Mutating a nanobody against a DUF7716 domain protein

The nanobody covers a surface of helix, strand and loop on its target, a DUF7716 domain-containing protein from Gammaproteobacteria, where acidic side chains lie among hydrophobic ones. All structures and binding outcomes here are computed rather than measured.

Target sequence: MIVINGFSELLKMKGGLPDVGWLYVSPSFSLSSEEDIVNGSYYIAENEDEEMDFEDNYGTFLEAPIFKAIIDNKLEHSPASGSVELLEAVRYYLENDDFQD

Starting nanobody: QVQLVESGGGVVQPGRSLRLSCAASGFTVSSASMGWYRQAPGKQRELVASILGSKGIINYADSVKGRFTISRDNSKNTMYLQMNSLKPEDTAVYYCAKYEQYGGRGRTYWGQGTQVTVSS

Computed backbone of the complex, before any changes:
Amino acid sequence: MIVINGFSELLKMKGGLPDVGWLYVSPSFSLSSEEDIVNGSYYIAENEDEEMDFEDNYGTFLEAPIFKAIIDNKLEHSPASGSVELLEAVRYYLENDDFQD
Amino acid sequence: QVQLVESGGGVVQPGRSLRLSCAASGFTVSSASMGWYRQAPGKQRELVASILGSKGIINYADSVKGRFTISRDNSKNTMYLQMNSLKPEDTAVYYCAKYEQYGGRGRTYWGQGTQVTVSS
């Protein structure tokens, strides 16, 4: 498995995220909690056994291609966006099931 | 129940065109996040194109930019992949996918795939 600690590290690793699969989070992770998003750990399965274990025992944050698309879309519309604006774009998507402009 | 059924694959000569269809049921394509993937023998499945959310945000793999066009038709609840100027390197099984981001337990739904073979 790949473990990414914190939202800042997740942003740095965007270009290396897989085309297929979920970013998993702990079962106690709240998608509505800014603190959990900023400070939490993100997990990527590297094989089918890990994928099955995560599906059964972990929560889901976003599919990796969706996360990449949220960040790319925000930077395309607002190229000067920093981590605060990118976090807001991600939170907007989680709340509205659609993209922020 | 989410179901995805691909069609339109076949055997064609290089330089020809094919149009793939992904007929969807159990959800409305106009607001979904969906994509086309392909997998050649012995290779990992790779993203070809995606059309995301109600705004229809489109992405393409570099290898297909300018040749492939993703679209959706809400009246038929179907996503399409128009593949022009086909090359032998495009030979693969093509899959449609739907990304689900609701409910705290996400999943990706896959069709069964349609074979595209580009050979002289």

Numbering runs sequentially along each chain, without an antibody scheme. At the start, the binder's CDR2 loop meets target Ile66, Asn73, Asp98, Phe99 and Asp101. Its CDR3 loop meets target Thr60, Glu63, Pro65 and Ile66, and its framework covers target Asp19 and Val20. Each candidate is made from, and compared with, the best design so far, called the reference.

Does binding get worse or better with Asn59Phe, Gly106Met and Thr108Ile?

Prediction: Far worse, most likely, and no reliable pose emerges. Binder Asn59 in CDR2 only grazes target Ala69, but in CDR3, Gly106 and Thr108 hydrogen-bond to target Thr60 and Glu63 respectively. Methionine may crowd the loop, and isoleucine lacks threonine's hydroxyl.

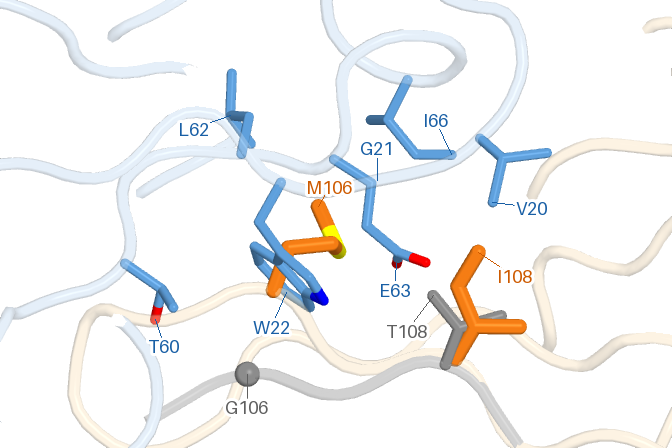
Gly106Met and Thr108Ile overlaid on the earlier pose, with old side chains gray, new ones orange, and target residues including Thr60 and Glu63 blue. These views use one predicted model apiece and draw its polar contacts as dashes; the discussion ignores those that don't recur across predictions.

Should I worry about binding with Leu52Phe and Tyr102Arg?

Prediction: No, they should enhance it. In CDR2, phenylalanine keeps leucine's contacts with target Ile66 and Phe99 and extends to Pro65 and Ala69, covering more of this hydrophobic patch. In CDR3, Tyr102 has no steady partner, whereas arginine forms a salt bridge with target Asp97 and a hydrogen bond to the Leu94 backbone. Binder Arg107 also pairs with target Glu55, though binder Gly106 loses its bond to target Thr60. Both mutations carry forward.

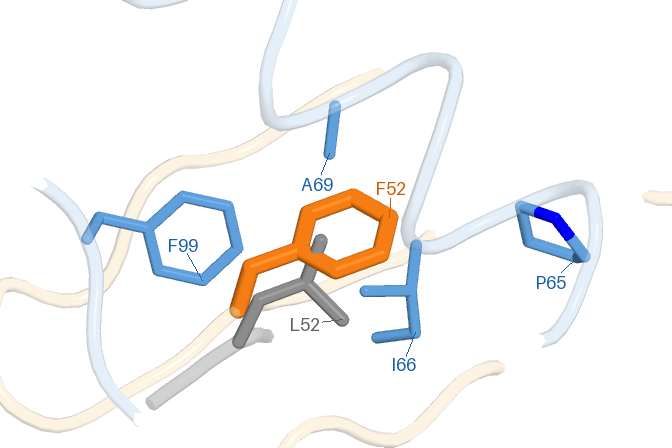
Leu52Phe with target Pro65, Ile66, Ala69 and Phe99.

Would Gly53Val, Lys55Val and Tyr99Lys give better or worse binding?

Prediction: Far worse than the reference, with no trustworthy pose. The two original CDR2 residues touch the target only lightly, while Tyr99 in CDR3 rests against target Glu63, Pro65 and Ile66. Charged lysine may suit that partly hydrophobic spot poorly.

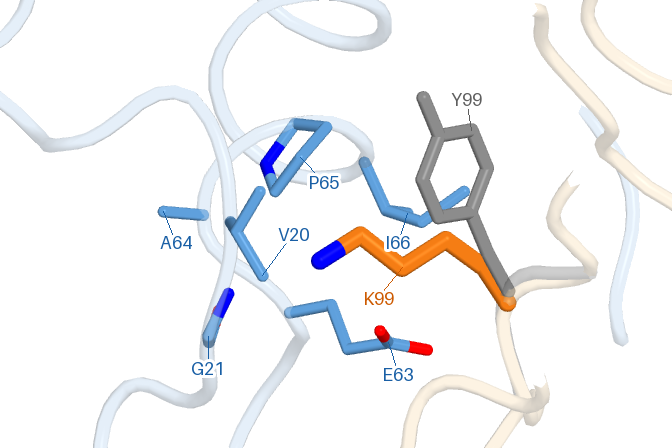
Tyr99Lys overlaid on the earlier pose, near target Glu63, Pro65 and Ile66.

What would you anticipate from Ser33Gly, Tyr99Gln and Glu100Asp?

Prediction: A large decline, and the binder cannot be placed with confidence. Glutamine removes the ring at binder position 99, and aspartate shortens the CDR3 side chain lying against target Trp22, so lost packing is a plausible cause. Ser33 in CDR1 has little target contact to lose.

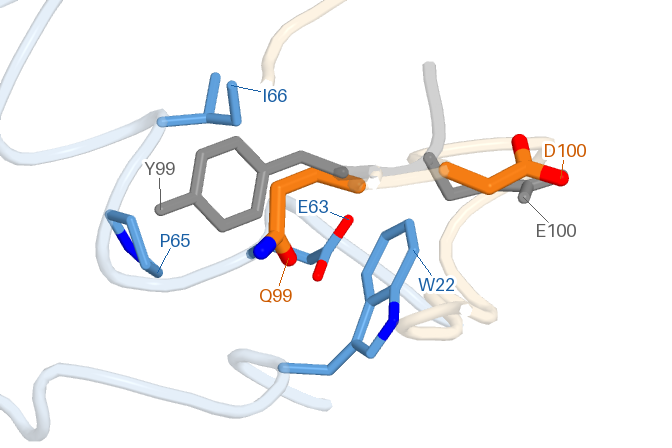
Tyr99Gln and Glu100Asp overlaid on the earlier pose, with target Trp22, Glu63, Pro65 and Ile66.

Can you tell me whether Glu100Leu, Gln101Ser and Arg107Leu make binding worse or better?

Prediction: Better, most likely. Binder Leu100 keeps the backbone hydrogen bond to target Glu63 and now packs against it as well as Trp22. Removing a negative charge beside that acid may help. Serine gives up most of glutamine's contact with target Asp97, and Leu107 trades arginine's salt bridges to target Glu48 and Glu55 for packing against Glu51. All three CDR3 mutations join the reference, their separate effects unknown.

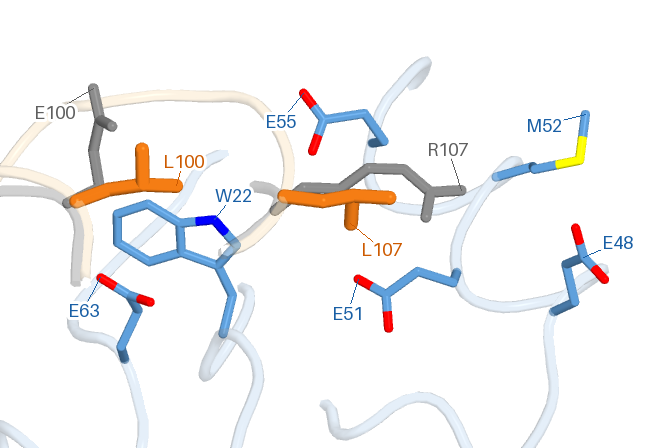
Glu100Leu and Arg107Leu with target Trp22, Glu48, Glu51, Glu55 and Glu63.

Should Ser101Lys, Gly106His and Thr108Asn concern me?

Prediction: Yes, binding is expected to worsen greatly, with no dependable pose. In the reference, the backbone of binder Gly106 bonds to target Trp22 and Glu55, while binder Thr108 touches target Val20 and bonds to Glu63. Larger side chains at 101 and 106 may not fit, and asparagine may not reproduce threonine's geometry.

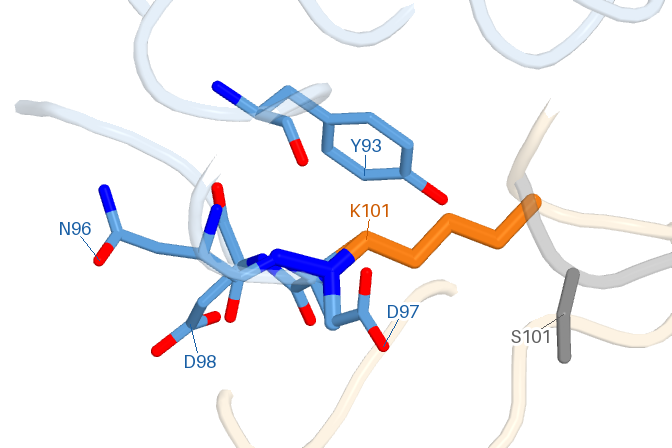
Ser101Lys with target Tyr93, Asn96, Asp97 and Asp98.

Would a candidate with Lys55Val and Tyr99Asn bind better or worse?

Prediction: Far worse than the reference, and in a different pose. Binder Lys55's salt bridge to target Asp101 and bond to the target Phe99 backbone give way to valine packing against target Tyr93 and Phe99. Asparagine holds none of tyrosine's contacts steadily. Either loss could unseat the binder.

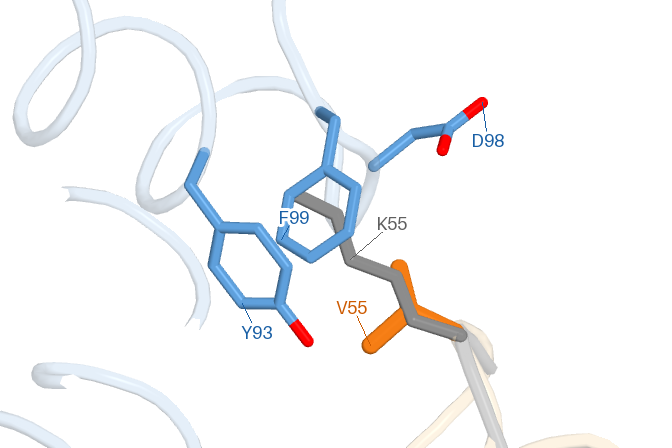
Lys55Val with target Tyr93, Asp98 and Phe99, the old binder overlaid on the new pose.

If you tried Phe52Leu and Leu100Tyr, what would you expect?

Prediction: A decline. Leucine at binder position 52 no longer reaches target Pro65 and Ala69, while Tyr100 keeps the contacts with target Trp22 and Glu63. Reduced hydrophobic coverage is one likely cause, though binder Arg102 also loses contact with target Tyr93.

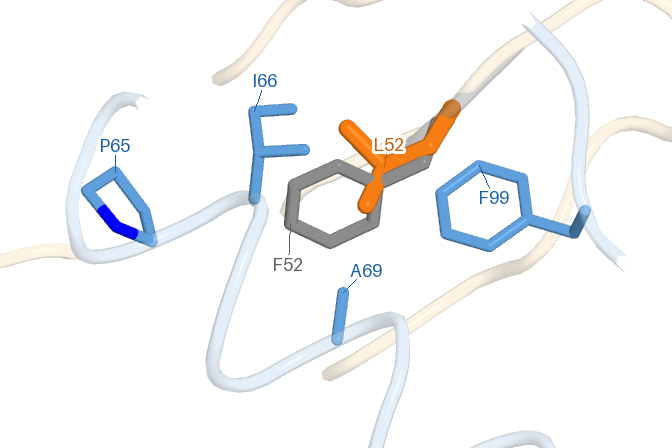
Phe52Leu with target Pro65, Ile66, Ala69 and Phe99.

Does Gly104Ser make binding worse or better?

Prediction: Better, most likely. This CDR3 position keeps its backbone bond to target Thr60, and its neighbour Gly103 gains backbone hydrogen bonds to target Thr60 and Phe61. Binder Leu107 also reaches target Glu55, while binder Arg105 loses a bond to target Tyr58. Serine is less flexible than glycine and may settle the loop against the target's strand. The mutation is kept.

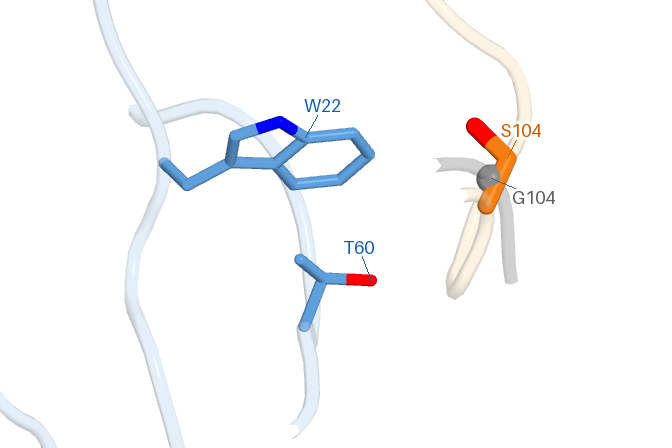
Gly104Ser with target Trp22 and Thr60.

Need I worry about Ile57Met, Gly103Gln and Gly106Trp?

Prediction: Yes, binding should be far worse. In CDR2, methionine leaves target Phe99 for Ala69 and Asp72, keeping Asn73. Both former glycines lose their backbone bonds to the target, and the framework loses some contact with target Asp19. Bulky side chains probably keep CDR3 from lying close.

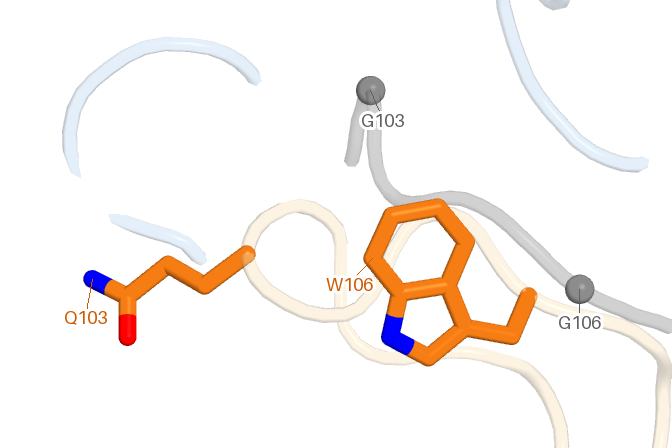
Gly103Gln and Gly106Trp, the old binder overlaid on the new pose, with no target residue near enough to draw.

Would Ile57Leu with Gly103His bind better or worse?

Prediction: Far worse than the reference. Leucine preserves isoleucine's contacts with target Asn73 and Phe99. Histidine finds target Leu31 and Leu94 but gives up the backbone bonds to Thr60 and Phe61, which suggests that its new contacts cannot replace pairing with the strand.

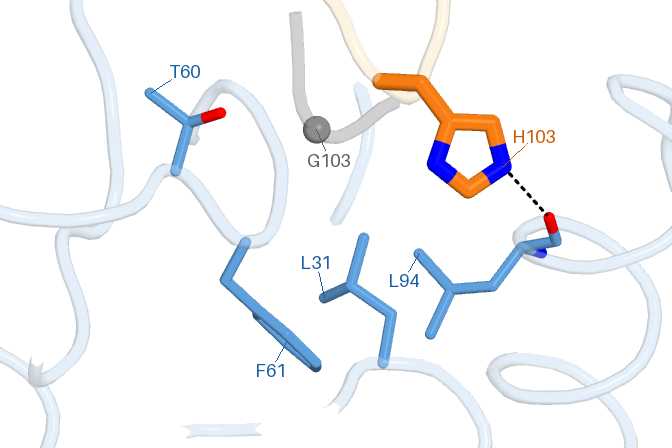
Gly103His with target Leu31, Thr60, Phe61 and Leu94.

What outcome would you anticipate for Tyr99Gly and Leu100Phe?

Prediction: A steep decline, leaving the pose uncertain. Glycine has no side chain to lay against target Glu63, Pro65 and Ile66, and a ring at the next binder position apparently does not compensate.

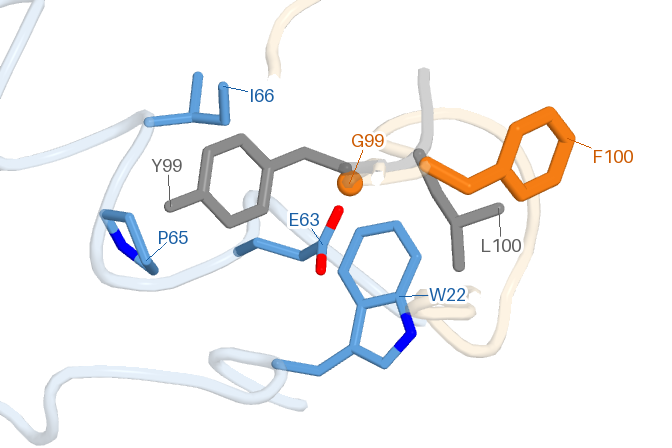
Tyr99Gly and Leu100Phe overlaid on the earlier pose, with target Trp22, Glu63, Pro65 and Ile66.

Is binding worse or better with Val29Ile?

Prediction: Most likely neither. This CDR1 position makes no steady target contact with either side chain. A few hydrogen bonds shift elsewhere, and the reference keeps valine.

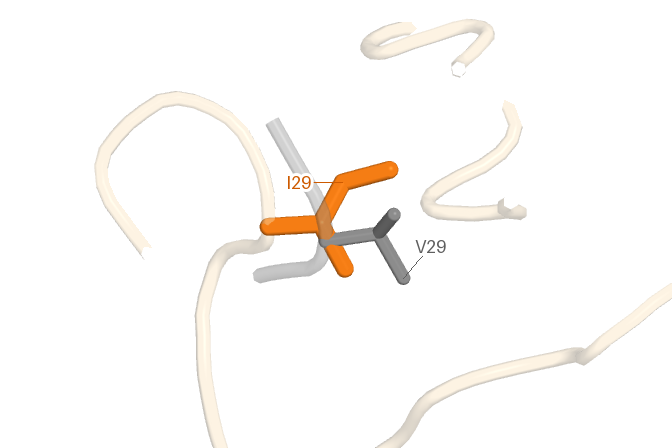
Val29Ile, with no target residue near enough to draw.

Should I be concerned about Ile58Thr and Arg105Lys?

Prediction: No, they should improve binding. Position 58 in CDR2 has no steady partner before or after, and in CDR3, lysine drops arginine's faint contact with target Glu55. Binder Ser54 gains a backbone bond to target Asp98 as binder Thr108 leaves target Val20, but the contacts do not clearly explain the gain. Both mutations carry forward.

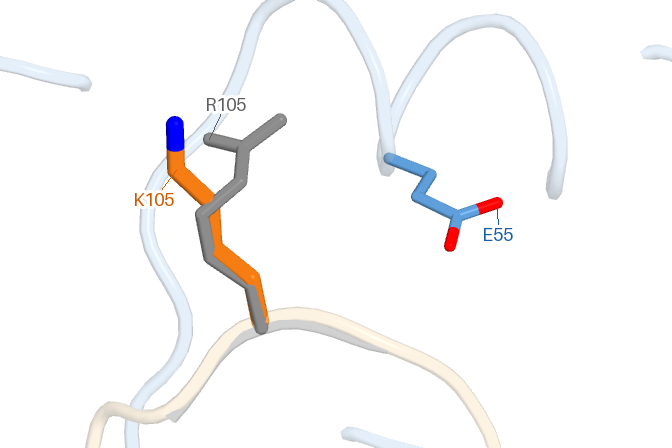
Arg105Lys with target Glu55.

Would Gly103Ile and Thr108Glu give better or worse binding?

Prediction: Far worse than the reference, without a convincing pose. Branched isoleucine may disrupt the loop's backbone bonds to target Thr60 and Phe61. Glutamate replaces the hydroxyl partner of target Glu63 with a like charge, which could repel it.

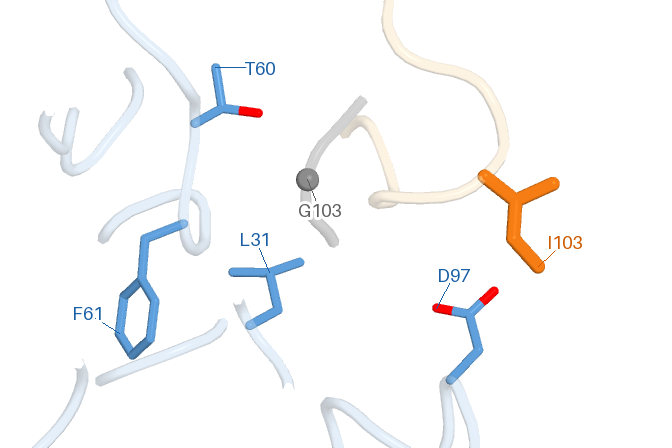
Gly103Ile overlaid on the earlier pose, with target Leu31, Thr60, Phe61 and Asp97.

If you tried Tyr99Leu, what would you expect?

Prediction: A large decline. Leucine still touches target Glu63, Pro65 and Ile66, although binder Ser54 loses its backbone bond to target Asp98. Reaching the same residues is evidently not enough, and tyrosine's broad ring or its hydroxyl probably matters.

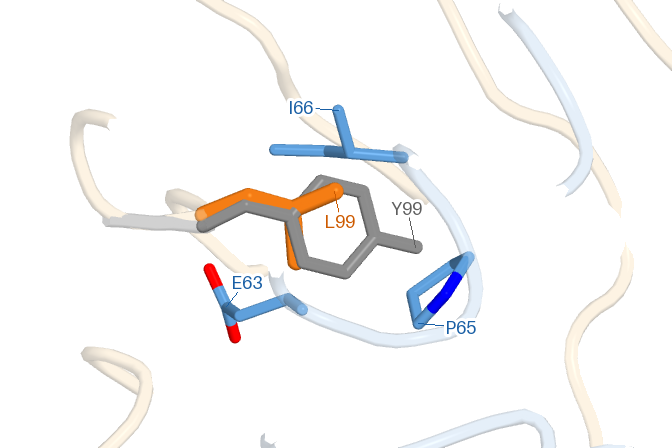
Tyr99Leu with target Glu63, Pro65 and Ile66.

Does binding get worse or better with Phe52Leu and Ser104Gly?

Prediction: Far worse, most likely. Leucine retains only target Phe99 from the hydrophobic patch. Glycine keeps the backbone bond to target Thr60, but binder Leu100 stops packing against target Glu63. Thinner packing and a looser CDR3 may both contribute.

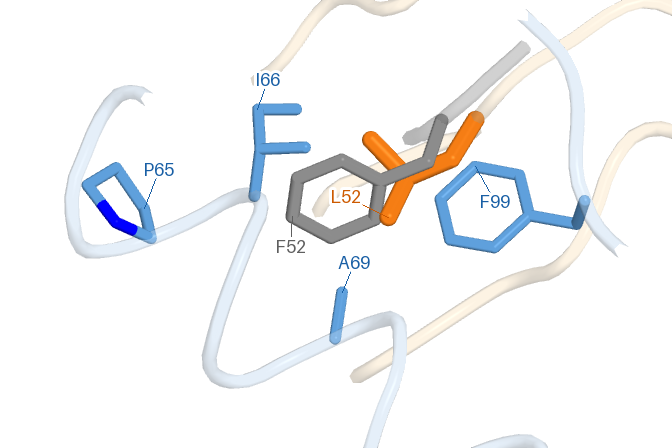
Phe52Leu beside target Pro65, Ile66, Ala69 and Phe99.

Should Leu100Lys and Arg102Tyr worry me?

Prediction: Yes, binding is expected to fall sharply. Lysine keeps the backbone bond to target Glu63 but loses packing there and forms no salt bridge. Tyrosine lies against target Leu31 and Leu94, without arginine's salt bridge to Asp97 or bond to the Leu94 backbone. Binder Gly103 also loses its bond to target Phe61. The missing polar contacts may account for much of the drop.

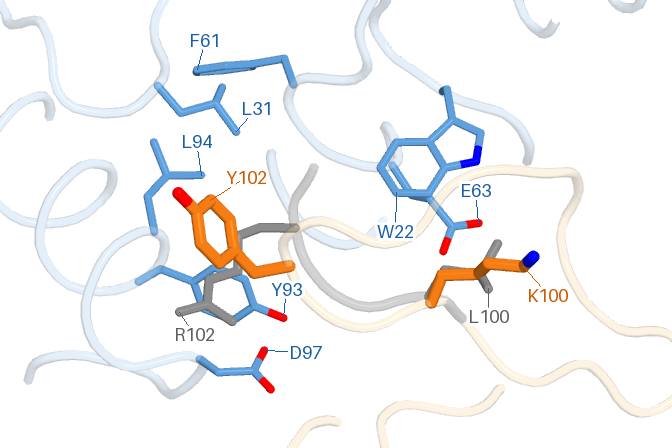
Leu100Lys and Arg102Tyr with target Trp22, Leu31, Glu63, Leu94 and Asp97.

The best design overall carries Leu52Phe, Ile58Thr, Glu100Leu, Gln101Ser, Tyr102Arg, Gly104Ser, Arg105Lys and Arg107Leu. It is predicted to bind far better than the start, with a confidently modelled interface.

Final nanobody: QVQLVESGGGVVQPGRSLRLSCAASGFTVSSASMGWYRQAPGKQRELVASIFGSKGITNYADSVKGRFTISRDNSKNTMYLQMNSLKPEDTAVYYCAKYLSRGSKGLTYWGQGTQVTVSS

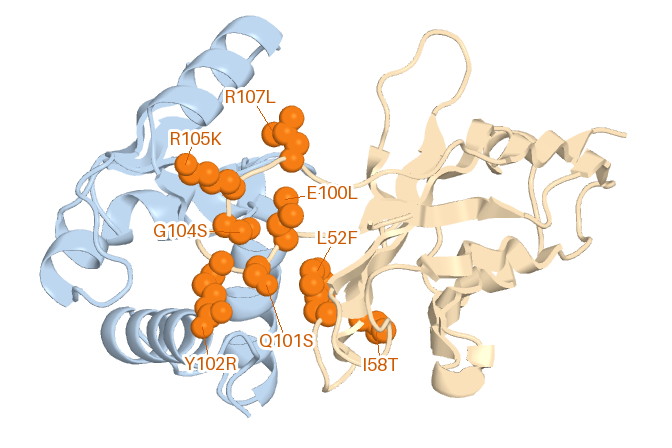
The whole final complex, target pale blue and binder pale orange, with side chains that differ from the start as orange spheres.

The predictions favor two aromatic binder residues over target Pro65 and Ile66: Phe52, which also reaches target Ala69 and Phe99, and Tyr99, for which even leucine is a poor substitute. They favor leucine at 100 against target Trp22 and Glu63, and arginine at 102 for target Asp97, though positions 52, 100 and 102 are only ever changed alongside others. Along the target's strands they favor small CDR3 residues that bond through the backbone, namely Gly103, Ser104 and Gly106, with the Thr108 hydroxyl serving target Glu63. Binder Ser54, Lys55 and Ile57 supply a hydroxyl, a positive charge and a hydrophobic side chain to the target's C-terminal end, while framework Tyr37, Leu47 and Trp110 cover target Asp19 and Val20.

The predictions argue against replacing binder Tyr99 and, on the evidence of combined mutations, against shrinking Phe52, enlarging Gly103 or Gly106, or exchanging Thr108. Nor does this acidic target reward positive charge everywhere: candidates with lysine at 99, 100 or 101 are all predicted to bind far worse, and the best design does without arginine at 107.